How does a binder grip a surface where so many residues offer little side chain to hold? This site on an inositol-phosphate phosphatase from Rotaria sp. Silwood2 is rich in glycine, proline and serine, so much of what it presents is backbone, shallow nonpolar surface and small polar groups. The binder is a nanobody, numbered sequentially along its chain, as is the target. All structures here are models, and every binding outcome is a prediction drawn from the modeled interface, not a measurement.

Target: MFFFVLIDLGLSQVAGEYGSNREPEVLTAKCHNLRVIIEKVHSVRAIGSAAMNLCMVAEGSCDAYFEYGIHIWDYAAGDLIAREAGAYTCDPSGGPLNLLHRCILCTATKQLAGQISPLLTHVNFPDD

Starting nanobody: EVQLVESGGGLVQAGGSLRLSCVASGIDISLTNIAWYRQPPGNERDWVATIGPHNISYADSVKGRFTVSRDNAKNTLYLQMNSLEPEDTATYYCWDMLNDIWGQGTLVTVSS

The site includes a target loop from Ser93 to Pro96, a helical stretch from Lys110 to Leu119, and His122 in the loop beyond. Each step is compared with the working design, the best so far, which at first is the starting nanobody.

## Step 1: Position 97

Met97Gly, in CDR3, is predicted to be very harmful. The methionine lies against the target's Gly94, Ala113, Gly114 and Ser117, bridging loop and helix, and with glycine no reliable binding mode emerges. A flexible, nonpolar side chain probably fills space that these small residues leave open, and glycine may also loosen CDR3.

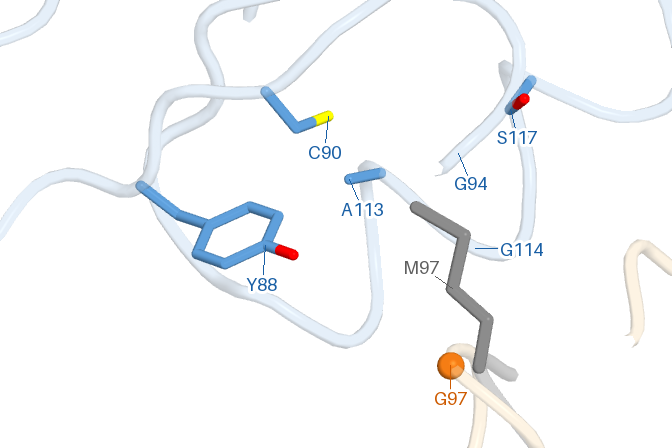
Met97Gly near target Gly94, Ala113, Gly114 and Ser117, with the old side chain gray, the new one orange and target residues blue. Dashes in these pictures mark polar contacts in a single prediction; some don't hold up in repeat predictions, and the text doesn't count them.

## Step 2: Positions 31 and 53

The prediction for Leu31Tyr + Pro53Ile is that it is strongly harmful. Leu31 in CDR1 only grazes the target's Pro118, while Pro53 in CDR2 rests against it. The variant cannot be placed with confidence, and either the added aromatic bulk or the lost proline could be responsible.

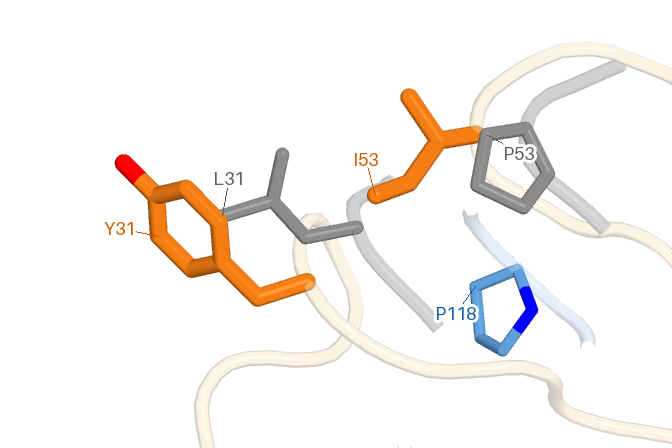
Leu31Tyr + Pro53Ile beside target Pro118.

## Step 3: Positions 32 and 53

Thr32Ser + Pro53Leu is also predicted to be very harmful. Thr32 in CDR1 merely brushes the target's Gly114 and Pro118, and afterward the complex has no dependable model. Replacing Pro53 again looks suspect, though the pair does not isolate it.

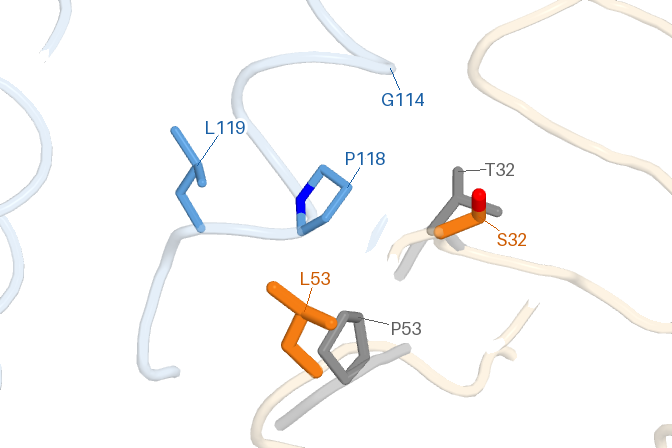
Thr32Ser + Pro53Leu with target Gly114, Pro118 and Leu119.

## Step 4: Positions 55 and 100

Asn55Gln + Asp100Leu is predicted to be harmful. Asn55 in CDR2 lies against the target's His122 and hydrogen-bonds to its backbone, while Asp100 in CDR3 forms a salt bridge with the target's Lys110. One swap lengthens an amide and the other removes a complementary charge. The binding mode becomes uncertain, and their effects cannot be separated.

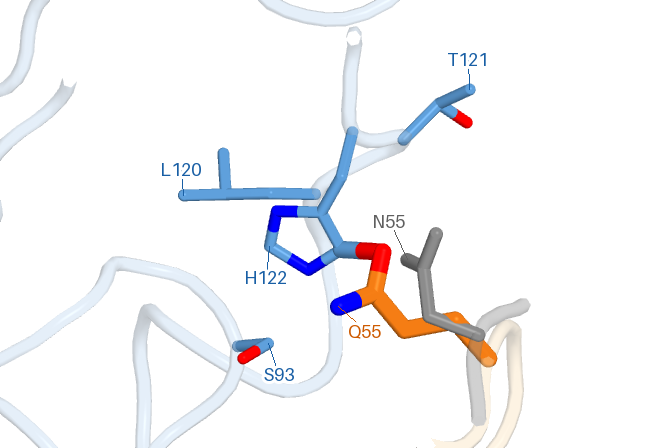
Asn55Gln with target Ser93, Leu120, Thr121 and His122.

## Step 5: Position 57

Ser57Thr, in CDR2, is predicted to be harmless, with no real gain. Serine hydrogen-bonds to the target's Ser93, whereas threonine hardly reaches it. That bond therefore seems dispensable, at least when the replacement stays small. The working design keeps serine.

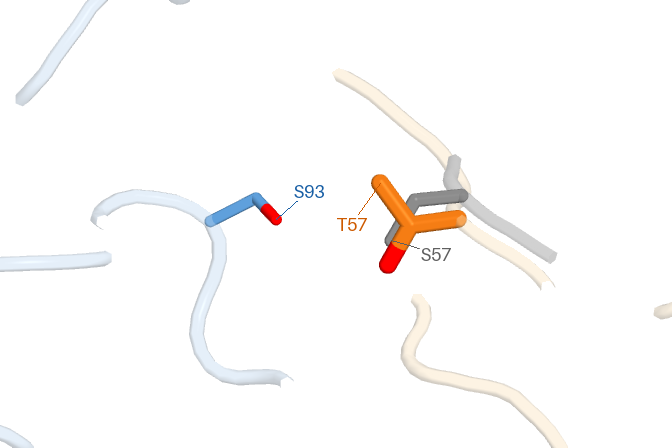
Ser57Thr beside target Ser93.

## Step 6: Positions 53 and 98

Together, Pro53Tyr + Leu98His are predicted to be severely harmful. Besides replacing the proline next to the target's Pro118, this puts a polar ring where CDR3's Leu98 meets the target's Gly114 and Gln115. No convincing complex results, and either swap could account for that.

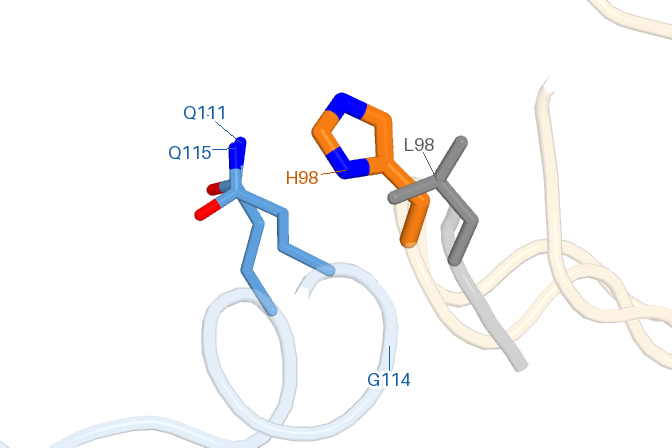
Leu98His with target Gln111, Gly114 and Gln115.

## Step 7: Position 53

Pro53Phe on its own is predicted to be very harmful. The snug contact with the target's Pro118 gives way to an unresolved binding mode, and this time a single swap is responsible. Nonpolar character is apparently not enough. Proline's compact ring, or the bend it imposes on CDR2, probably matters, which fits all the replacements tried here so far.

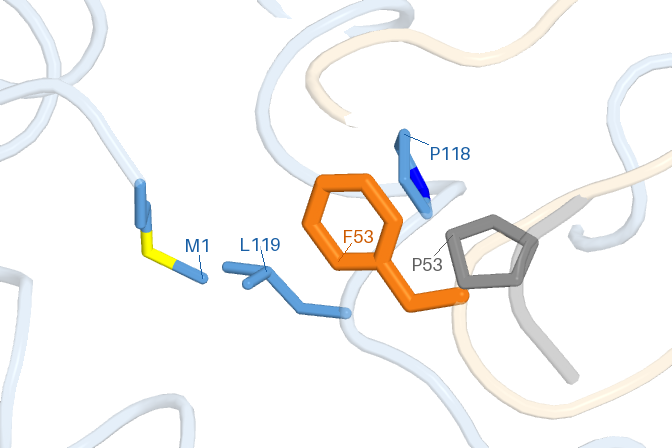
Pro53Phe with target Met1, Pro118 and Leu119.

## Step 8: Position 50

Thr50Val, in CDR2, is predicted to be helpful. Threonine skims the target's Ser93, Gly94 and Gly95, whereas valine settles onto Gly94. The shape is nearly the same, with a methyl replacing a hydroxyl, so the gain likely comes from setting a nonpolar group against the flat glycine backbone. Val50 enters the working design.

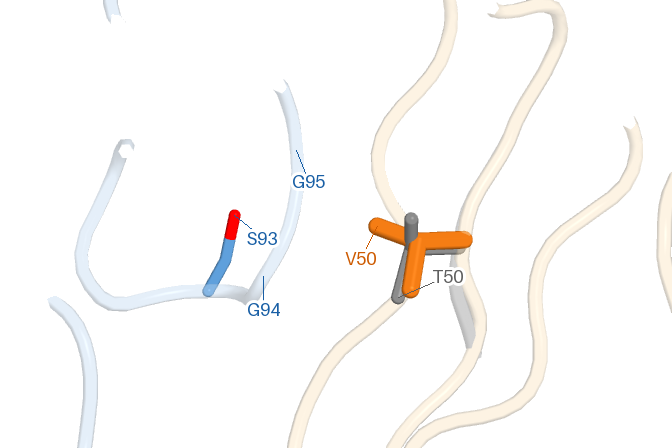
Thr50Val against target Ser93, Gly94 and Gly95.

## Step 9: Positions 54 and 95

For His54Tyr + Trp95Ser, the predicted effect is strongly harmful. His54 in CDR2 hydrogen-bonds to the backbone of the target's Pro118, and Trp95 in CDR3 leans on the target's Lys110. The variant finds no trustworthy placement. Tyrosine may not reproduce that bond, and serine cannot cover a lysine chain as tryptophan does, but neither is tested alone.

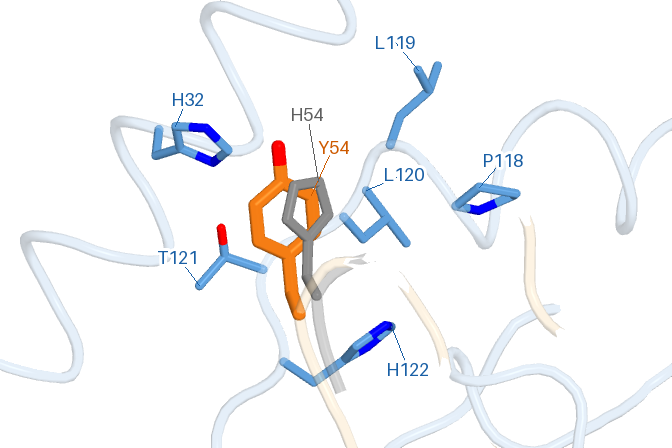
His54Tyr with target His32 and the stretch from Pro118 to His122.

## Step 10: Position 33

Asn33Glu, in CDR1, is predicted to be very harmful. Asparagine hydrogen-bonds to the target's Ser117 and the backbone of Ser93, and lies against Pro118. With glutamate, the model no longer settles on a complex. A longer, charged side chain that cannot donate hydrogen bonds probably suits this neutral spot poorly.

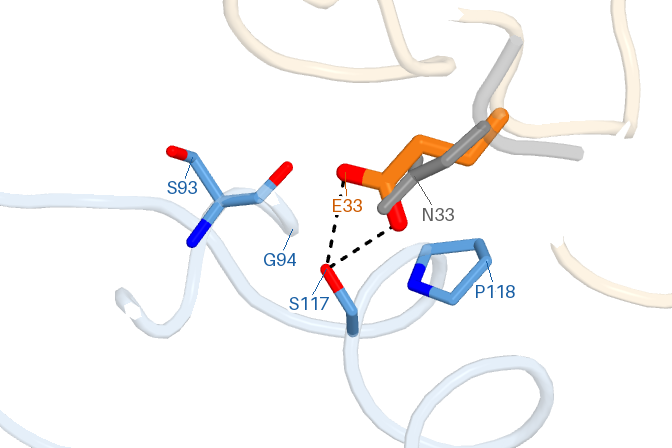
Asn33Glu among target Ser93, Gly94, Ser117 and Pro118.

## Step 11: Position 50

Val50Leu is predicted to be harmless, leaving things about level. Leucine covers the target's Gly94 as valine does, although the binder's Ser57 loses its hydrogen bond to Ser93. Either aliphatic side chain seems to serve, with no net reward for the extra carbon. Valine stays.

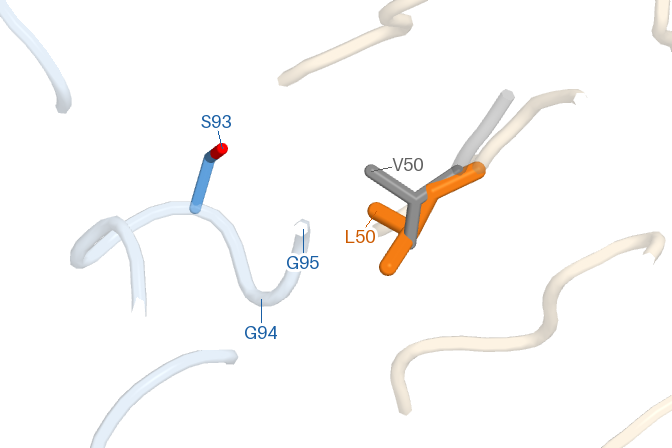
Val50Leu against target Ser93, Gly94 and Gly95.

## Step 12: Position 98

Leu98Val is predicted to be harmful. Valine meets the same target residues as leucine, Gly114 and Gln115, so the contacts do not explain the loss. Branching next to the backbone may sit awkwardly in this part of CDR3, but that is a guess.

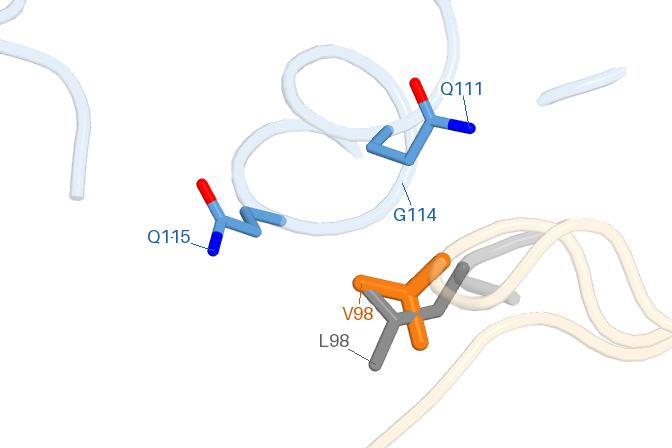
Leu98Val with target Gln111, Gly114 and Gln115.

## Step 13: Positions 33 and 55

The pair Asn33Thr + Asn55Ser is predicted to be helpful. Thr33 keeps the hydrogen bond to the target's Ser117 but gives up those contacts asparagine made with Ser93 and Pro118. Ser55 still lies against the target's His122, without hydrogen-bonding to it. Lost contacts do not explain a gain, though shorter side chains may let the surfaces fit more easily. Neither swap can take the credit alone, and both join the working design.

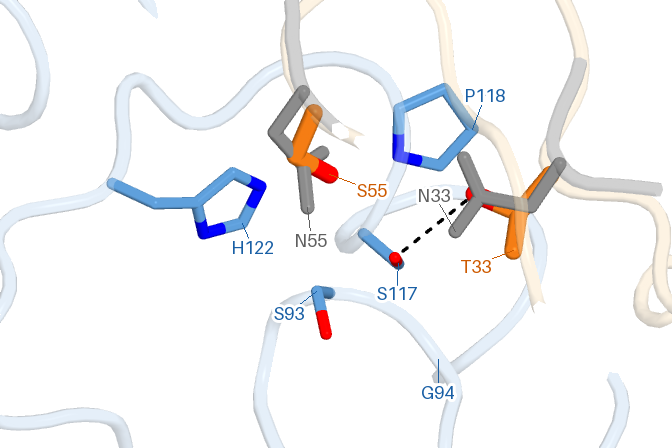
Asn33Thr + Asn55Ser with target Ser93, Gly94, Ser117, Pro118 and His122.

## Step 14: Position 57

Ser57Tyr is predicted to be severely harmful. In place of serine's hydrogen bond to the target's Ser93, there is no credible bound arrangement at all. Since threonine lost that bond at little cost, the ring's bulk is the likelier problem.

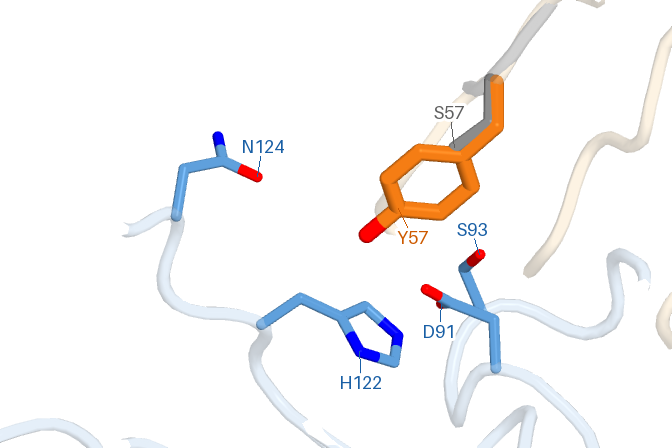
Ser57Tyr laid onto the earlier design's pose, with target Asp91, Ser93, His122 and Asn124.

## Step 15: Position 57

With Ser57Phe, the prediction is again very harmful. The link to the target's Ser93 goes, and the placement is just as unresolved. Aromatic rings fare badly with or without a hydroxyl, which suggests that there is little room here.

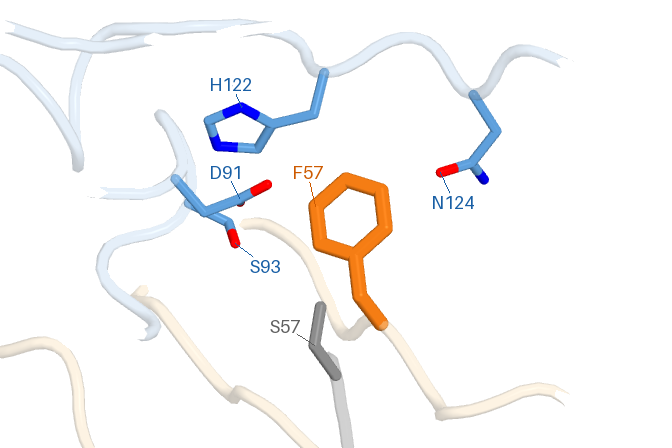
Ser57Phe with target Asp91, Ser93, His122 and Asn124.

## Step 16: Position 98

Leu98Ala is predicted to be helpful. Alanine stays on the target's Gly114 and lets go of Gln115. Nearby, the binder's Met97 leaves Ser117 and reaches the target's Tyr88, while Asp100 picks up Gln111. A bare methyl may let CDR3 reseat against the helix. Size alone is not the explanation, since valine did worse than leucine, but alanine also avoids its branching. Ala98 is carried forward.

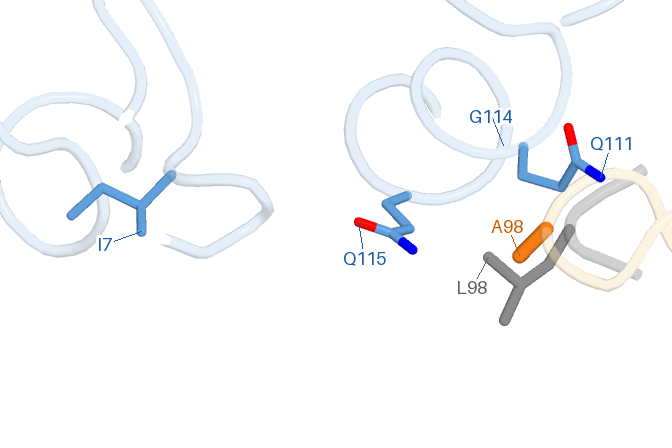
Leu98Ala with target Ile7, Gln111, Gly114 and Gln115.

## What this target wants

The best design overall carries Asn33Thr + Thr50Val + Asn55Ser + Leu98Ala. It is predicted to bind far better than the start, with moderate confidence in its modeled interface.

Final nanobody: EVQLVESGGGLVQAGGSLRLSCVASGIDISLTTIAWYRQPPGNERDWVAVIGPHSISYADSVKGRFTVSRDNAKNTLYLQMNSLEPEDTATYYCWDMANDIWGQGTLVTVSS

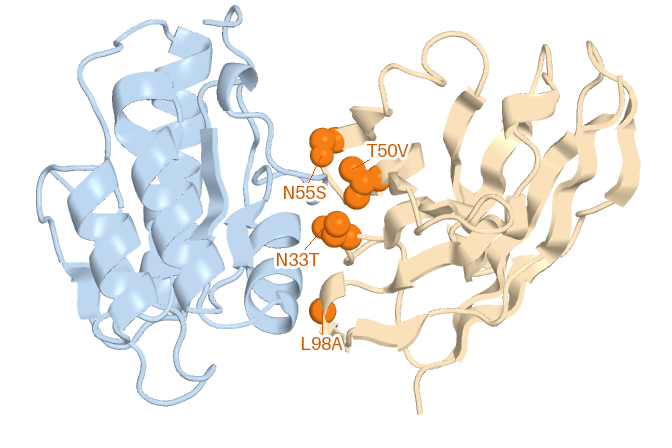
The final complex, with the target pale blue, the binder pale orange and side chains that differ from the start as orange spheres.

The predictions favor close, largely nonpolar contact with the target's glycines and prolines. On the binder, that means Met97 spanning Tyr88, Gly94, Ala113 and Gly114, Pro53 against Pro118, valine or leucine at 50 over Gly94, and alanine at 98 on Gly114. Framework Trp47 covers the target's Gly95 and Pro96, though it is never varied. Trp95 rests on the target's Lys110, and Asp100 ends up against Gln111, but neither is tested separately.

At the polar positions, the predictions favor short, neutral side chains: Thr33 bonding to the target's Ser117, together with Ser55 against His122, and serine or threonine at 57. They disfavor aromatic rings at 57, glutamate at 33, valine at 98, glycine at 97 and larger residues in place of Pro53. On this surface, a compact fit appears to count for more than added bulk or keeping every hydrogen bond.